The target is roadblock, a dynein light chain from fruit flies (Drosophilinae). The binder, an antibody Fv, sits against a site made up of a helix, a short strand and the neighbouring loops.

Target sequence: MSAEVEELLKRFQSMKNVTGIVVVDNDGIPIKTTLDYTLTLHYAALMQTVREKARQVVLDLDATNEFTFLRLRTEQNEVMLCPQEDYFIMVIQSPCD

Starting design: VH: EVQLVESGGGLVQPGGSLKLSCAASGFTSRVLATNWVRQAPGKGLEWVARIVTKIFWEDTYYADSVKDRFTISRDDSKNTAYLQMNNLKTEDTAVYYCAREVFRGQVYYQYWGQGTLVTVSS VL: QTVVTQEPSLTVSPGGTVTLTCGSSTGAVTLGYLPNWVQQKPGQAPRGLIGSTSYRISGTPARFSGSLLGGKAALTLSGVQPEDEAEYYCLLYYHDQDVFGGGTKLTVL

Predicted starting complex, target first:
């Protein structure tokens, strides 16, 4: 884990209403998490499909483009997917009041 | 070649103790957890315990039927997981399998050992 | 205490189609239960077939497929072969515990 990724995680953890962070490698394997085992598996497994489809949509719309960020907002939370060179970072936030 | 080999089973009297081992070899970095699953003679599979990797703080989990009597642990230097079984009862008689969960964007019980028999009888 | 329920036994003719189901006492089985299917032939160790509802583990024949059906996890065998005669266990993840069903004995006649 590079010092740059660790610093990025510290920045995310300092944001208001962050309830979880999961870092996966490019194969989708969790390598850091703030969540328990089952919840980490849920986010990593289910969000793998979302990020693969998001990348494909971006490329299908414009093959010269690149997927850099996805924000999925639900009634109960928001999940941000942040691709990095060798990792994907997932940040879970509760809604702002 | 990926292998899980259980050992340490045997005959023990009620109230006794045994320590099972699950030695792993040939594994890559995709393993998240090691589990013990048992099967009483003529019965189905029953999950017993789980220990997760360090990214989950090596948390341990137990079936209610064995909680406070069994302790799962691991030694990464030996690539081995252990199940310490104390205060054994006749209903603990079973073949004990070691199984490992794999995560590859999906979660599944991919690897199973061949099992070790524990018999608890007077 | 969570109970995972499977048909105790099912019979199918060679070449036929059969669906095994897996229900939970906690309510409808969703993707979040990450249903797994495990095969065990007599005298052998268990073998993983399906993970996370529908993912075929390497080495699982294409005639096996997993899904959610009517609030239950389902394992469908299409074009059943004699070697598919075995016991099939469903496994659900619930509240940091893994819960096996009682198993379905599949007879191929």
């Amino acid at each position: 884990m590079s010092a740059e990724v660790e610093e990025l995680l510290k920045r995310f953890q300092s944001m208001k209403n962050v309830t979880g962070i999961v870092v996966v490698d490019n194969d989708g394997i969790p390598i850091k998490t703030t969540l328990d085992y089952t919840l980490t598996l849920h986010y990593a497994a289910l969000m793998q499909t979302v990020r693969e489809k998001a990348r494909q949509v971006v490329l299908d719309l414009d093959a010269t483009n690149e997927f850099t960020f996805l924000r999925l907002r639900t009634e109960q939370n928001e999940v941000m997917l942040c691709p990095q060179e060798d990792y994907f970072i997932m940040v879970i936030q509760s809604p702002c009041d | 070649e990926v292998q899980l080999v259980e050992s340490g089973g045997g005959l023990v009297q009620p109230g006794g103790s045994l320590k099972l081992s699950c030695a792993a070899s040939g594994f890559t970095s995709r393993v998240l957890a090691t589990n013990w699953v048992r099967q009483a003679p003529g019965k189905g599979l029953e999950w017993v315990a789980r220990i997760v990797t360090k990214i989950f703080w090596e948390d341990t989990y137990y079936a209610d039927s064995v909680k406070d009597r069994f302790t799962i642990s691991r030694d990464d230097s030996k690539n081995t997981a252990y199940l310490q079984m104390n205060n054994l009862k006749t209903e603990d008689t079973a073949v004990y399998y070691c199984a490992r969960e794999v995560f590859r964007g999906q979660v599944y019980y991919q690897y199973w050992g061949q099992g070790t028999l524990v018999t608890v009888s007077s | 205490q969570t109970v995972v329920t499977q048909e105790p036994s099912l019979t199918v003719s060679p070449g036929g189609t059969v669906t095994l189901t897996c229900g939970s006492s906690t309510g409808a089985v969703t993707l979040g239960y990450l249903p797994n299917w495990v095969q065990q032939k007599p005298g052998q160790a268990p073998r993983g077939l399906i993970g996370s509802t529908s993912y075929r583990i390497s080495g699982t024949p294409a005639r096996f497929s997993g899904s959610l059906l009517g609030g239950k996890a389902a394992l469908t065998l299409s074009g059943v072969q004699p070697e598919d005669e075995a016991e099939y266990y469903c496994l659900l993840y619930y509240h940091d515990q893994d819960v096996f069903g009682g198993g379905t004995k599949l007879t191929v006649l």

Heavy- and light-chain residues carry the prefixes H: and L:, while target residues have none. Numbering runs sequentially along each chain. All structures and outcomes here come from computation, not measurement.

At the start, heavy-chain residues surround Y37 on the target helix, CDR-H2 reaches the strand, and the light chain lies near D36, T38 and H42. This design is the current lead until a variant scores above it.

## Variant 1

H:I55R/H:F103V scores below the starting design. Originally, H:I55 rests against I31, and H:F103 covers a hydrophobic patch of I29, P30, L41, A44 and A45. Valine may be too small to span that patch, but the variant cannot be placed reliably, and the two mutations' effects cannot be separated.

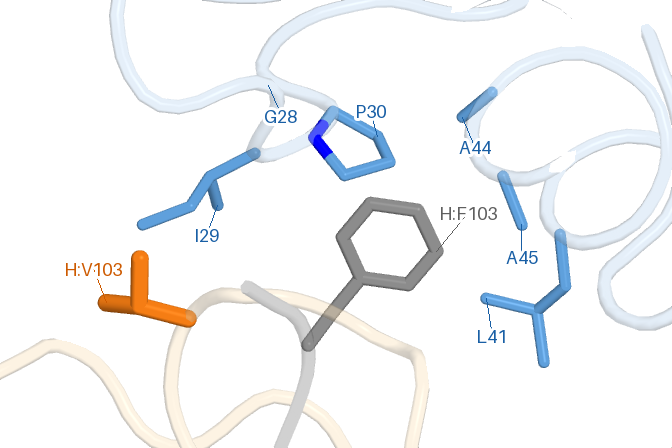
H:F103V, overlaid on the earlier pose, with the old side chain gray, the new one orange, and target residues including I29, P30 and L41 blue. In every panel, a dashed line is a polar contact in that particular model; some don't hold up in repeat predictions, and the text doesn't count them.

## Variant 2

H:F56I is expected to enhance affinity and becomes the current lead. Phenylalanine lies against T33, Y37 and T40, whereas isoleucine meets I31 and K32 on the strand. The binder shifts: H:A33, H:R50 and H:V52 leave Y37, L:Y93 reaches it, and H:L32 meets L41. The benefit may come from this repositioning.

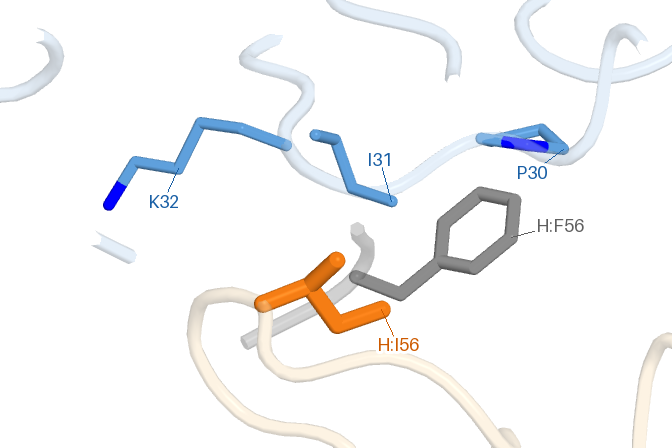
H:F56I near P30, I31 and K32, with the old binder overlaid on the new pose.

## Variant 3

H:S29K/H:E101F scores far below the current lead. Beforehand, H:S29 hydrogen-bonds to D27 and H:E101 grazes Y37. Losing the serine's bond or crowding Y37 with a ring could each be costly, but the modelled complex is too uncertain to tell.

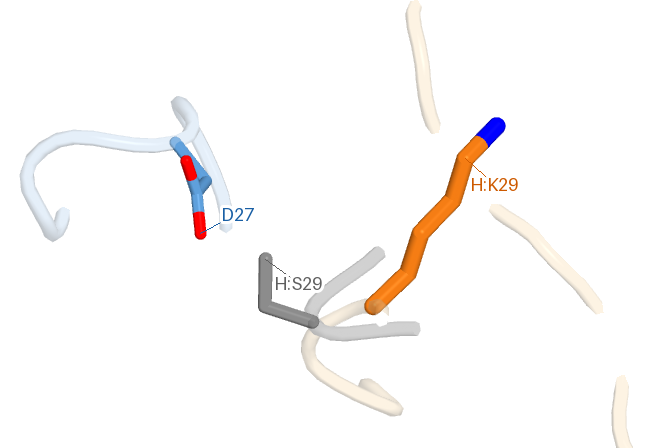
H:S29K beside D27, overlaid on the earlier pose.

## Variant 4

With H:I55R alone, predicted affinity rises sharply, and the mutation is carried forward. Isoleucine only brushes I31, and arginine only brushes I31 and K32, so direct contacts explain little. Elsewhere, H:R50 and H:Y61 settle against Y37 and H:E101 hydrogen-bonds to it, suggesting an indirect benefit. This also makes H:F103V the likelier liability in variant 1.

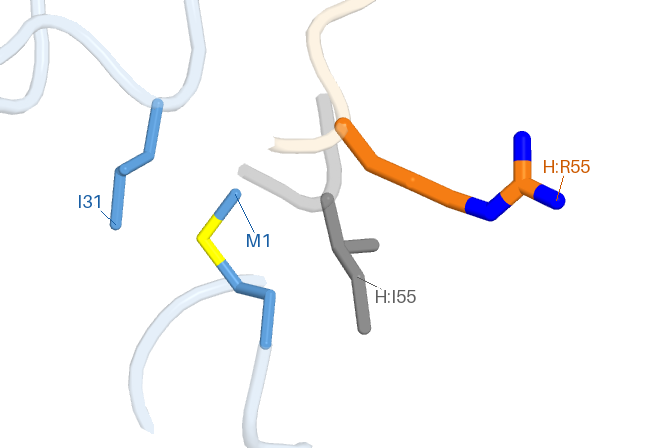
H:I55R with target residues M1 and I31.

## Variant 5

H:W57Y/L:L31T scores level with the current lead and is not kept. H:W57 contacts K32 and T33, while the smaller tyrosine retains only K32. Both L:L31 and its replacement skim H42. H:F103 also loses contact with L41, yet the pair appears tolerated.

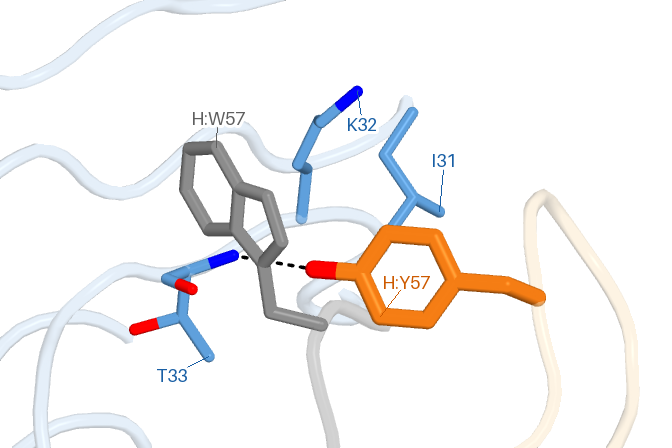
H:W57Y near I31, K32 and T33, with the old binder overlaid on the new pose.

## Variant 6

L:D96M is expected to reduce affinity greatly. L:D96 sits against D36, an apparently unfavorable pairing of negative charges, but it also hydrogen-bonds to the Y37 backbone. Methionine makes only glancing contact with either residue. The lost bond probably outweighs any relief from repulsion.

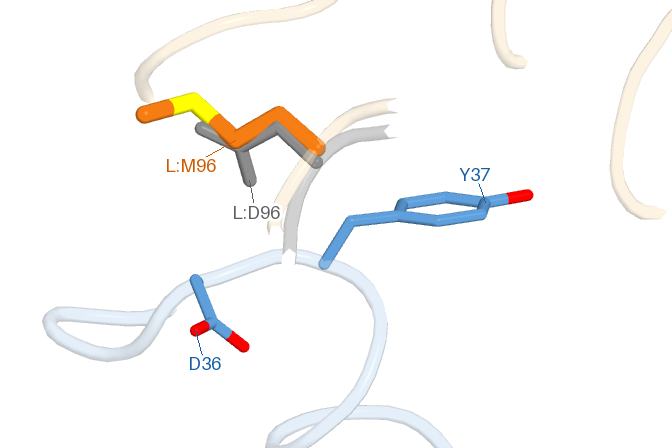
L:D96M beside D36 and Y37.

## Variant 7

H:L32I leaves predicted affinity essentially unchanged, so the current lead stands. Leucine and isoleucine both rest on L41, suggesting that this hydrophobic contact tolerates different branching.

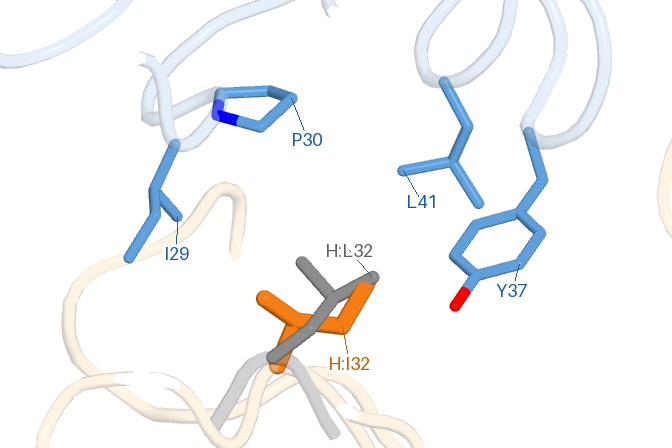
H:L32I among I29, P30, Y37 and L41.

## Variant 8

The pair H:K54M/L:Y93V scores below the current lead. H:K54 forms a salt bridge with D25 and touches I31; uncharged methionine lies against I29 instead. L:Y93 covers Y37, T38 and L41, whereas the shorter valine scarcely reaches Y37 and T38. Either loss could explain the decline.

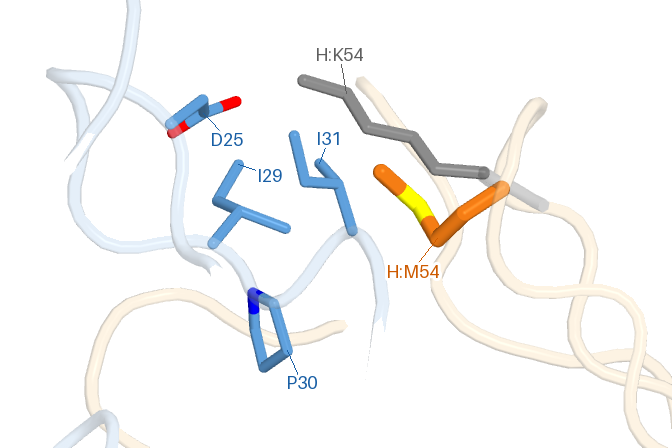
H:K54M near D25, I29, P30 and I31.

## Variant 9

A large drop in affinity is predicted for H:R50K/H:E101D. Both mutations preserve charge, and lysine keeps the arginine's contact with Y37 while adding a hydrogen bond. Aspartate, one carbon shorter than glutamate, loses its hydrogen bond and most of its contact with Y37. Reach may therefore matter, although neither mutation is tested alone.

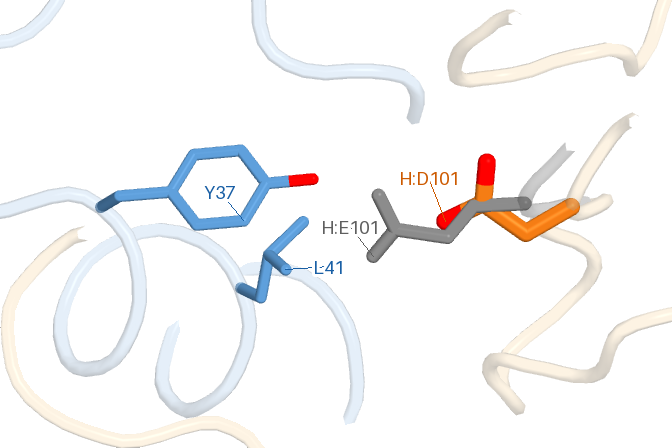
H:E101D beside Y37 and L41.

## Variant 10

H:W57F scores far below the current lead. Phenylalanine keeps the tryptophan's contacts with K32 and T33 and adds Y37, while L:D96 loses its packing against D36. These contacts do not readily explain the drop. Since tyrosine is tolerated in variant 5, a polar group on the ring may help.

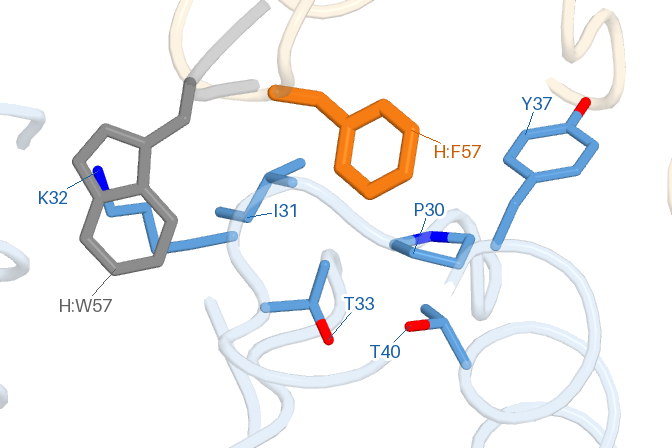
H:W57F near K32, T33 and Y37, with the old binder overlaid on the new pose.

## Variant 11

H:R50W/H:E101F is expected to reduce affinity severely. Both original residues press against Y37, and H:E101 hydrogen-bonds to it. Two bulky rings plausibly crowd the tyrosine while removing its polar partner, though no dependable pose is available to confirm this.

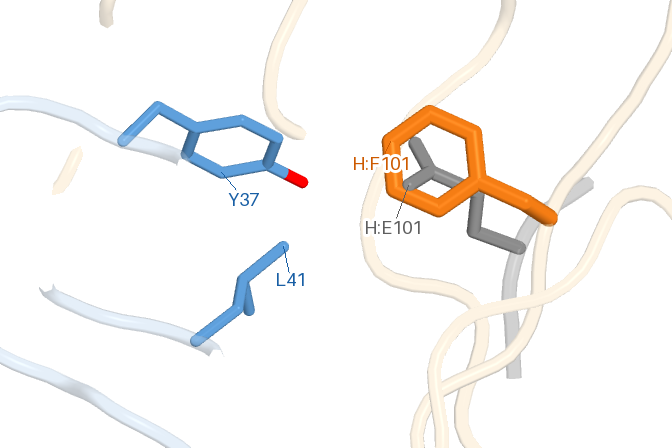
H:E101F with Y37 and L41.

## Variant 12

H:R55K scores on a par with the current lead, and arginine stays. Its light touch on I31 and K32 gives way to no lasting contact for lysine. In this pose, positive charge or polarity may matter more than any particular contact.

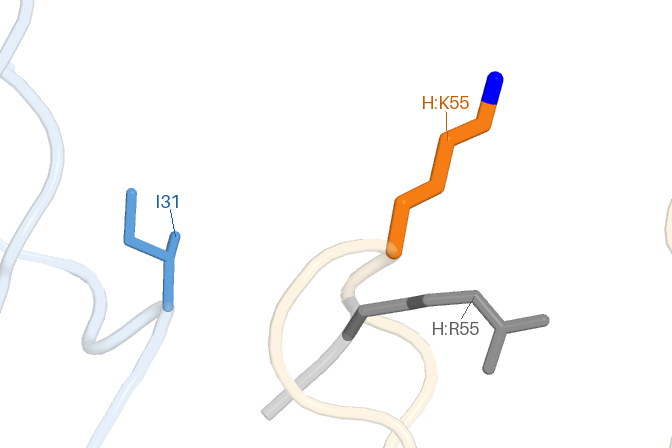
H:R55K near I31.

## Variant 13

L:G32H/L:D96R falls far below the current lead. Histidine packs against H42, which glycine only grazes. Arginine could in principle pair with D36, but it finds no stable partner and gives up the aspartate's bond to Y37. L:H95 also loses its backbone bonds to T38. Variant 6 points toward L:D96R as the cause, without clearing L:G32H.

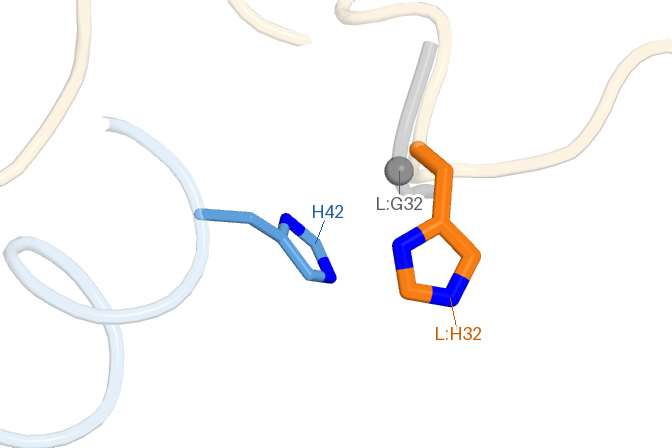
L:G32H beside H42.

## Variant 14

For L:H95K, the prediction is much weaker binding. Histidine hydrogen-bonds to D36 and, through its backbone, to T38; lysine holds neither. The bond from H:E101 to Y37 disappears too, suggesting that this part of CDR-L3 helps position both chains.

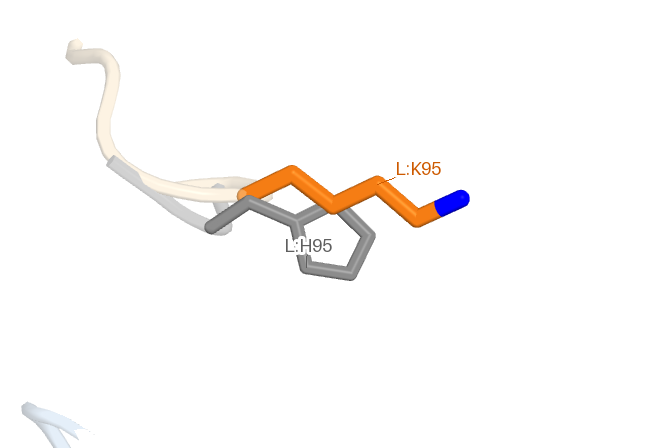
L:H95K, with the old binder overlaid on the new pose and no target residue close enough to draw.

## Variant 15

H:L32V/H:I56F scores above the current lead and replaces it. Valine trades leucine's packing on L41 for faint contact with Y37 and L41. The restored phenylalanine lies on I29 and P30, whereas isoleucine meets K32. Meanwhile, H:R55 gains a salt bridge with D25, and H:R30 bonds to the D27 backbone. Neither mutation can take sole credit, but the contrast with variant 2 suggests that the preferred residue at H:56 depends on its neighbours.

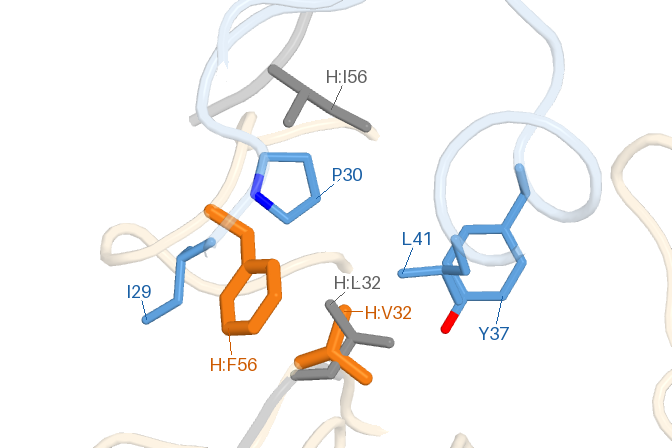
H:L32V/H:I56F near I29, P30, Y37 and L41, with the old binder overlaid on the new pose.

## Variant 16

H:F103L is expected to reduce affinity drastically. Phenylalanine spans P30, L41, A44 and A45, while leucine keeps no consistent contact. The binder shifts, and H:R30 and H:R55 lose their bonds to D27 and D25. As variant 1 hints, a smaller aliphatic side chain seems unable to replace the ring.

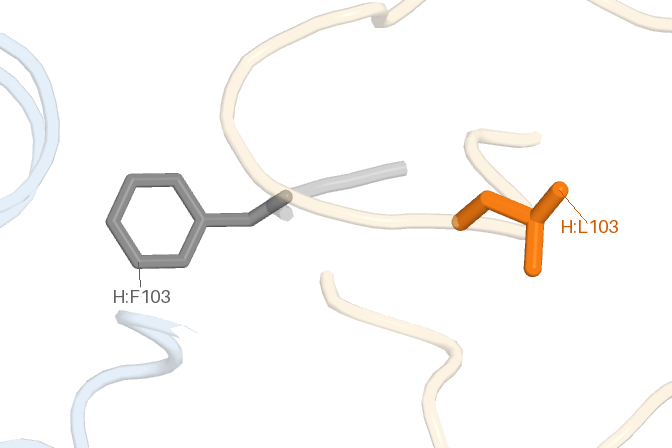
H:F103L, with the old binder overlaid on the new pose and no target residue near enough to show.

## What the predictions favor

The best design overall is variant 15, which scores far above the start and has a confidently predicted interface. Its net mutations are H:L32V/H:I55R.

Final design: VH: EVQLVESGGGLVQPGGSLKLSCAASGFTSRVVATNWVRQAPGKGLEWVARIVTKRFWEDTYYADSVKDRFTISRDDSKNTAYLQMNNLKTEDTAVYYCAREVFRGQVYYQYWGQGTLVTVSS VL: QTVVTQEPSLTVSPGGTVTLTCGSSTGAVTLGYLPNWVQQKPGQAPRGLIGSTSYRISGTPARFSGSLLGGKAALTLSGVQPEDEAEYYCLLYYHDQDVFGGGTKLTVL

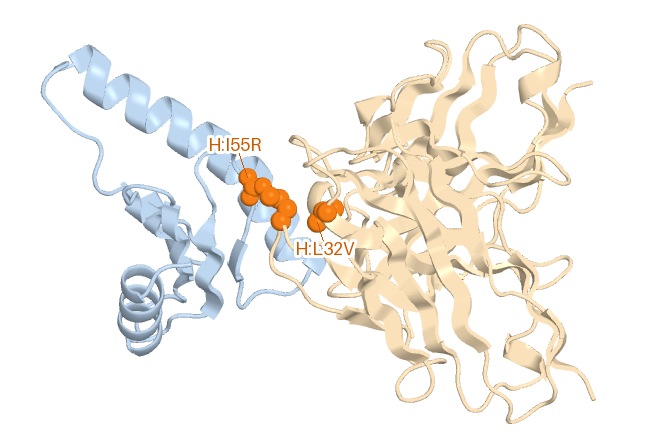
The final complex, with the target pale blue, the binder pale orange and side chains that differ from the start as orange spheres.

The predictions favor a broad aromatic ring at H:F103 over the hydrophobic patch around L41. They also favor enclosing Y37 with H:R50, H:Y61, L:Y93 and a full-length glutamate at H:E101. Where the helix begins, L:H95 and L:D96 supply hydrogen bonds to D36, Y37 and T38.

Near the acidic D25 and D27, a basic residue suits H:55. A ring bearing a polar group appears preferable at H:57, while H:32 and H:56 accept more than one hydrophobic side chain, depending on context.

The changes to avoid are shrinking H:F103, placing bulky rings at H:50 and H:101 together, and sacrificing the CDR-L3 hydrogen bonds, even to remove an apparent charge clash.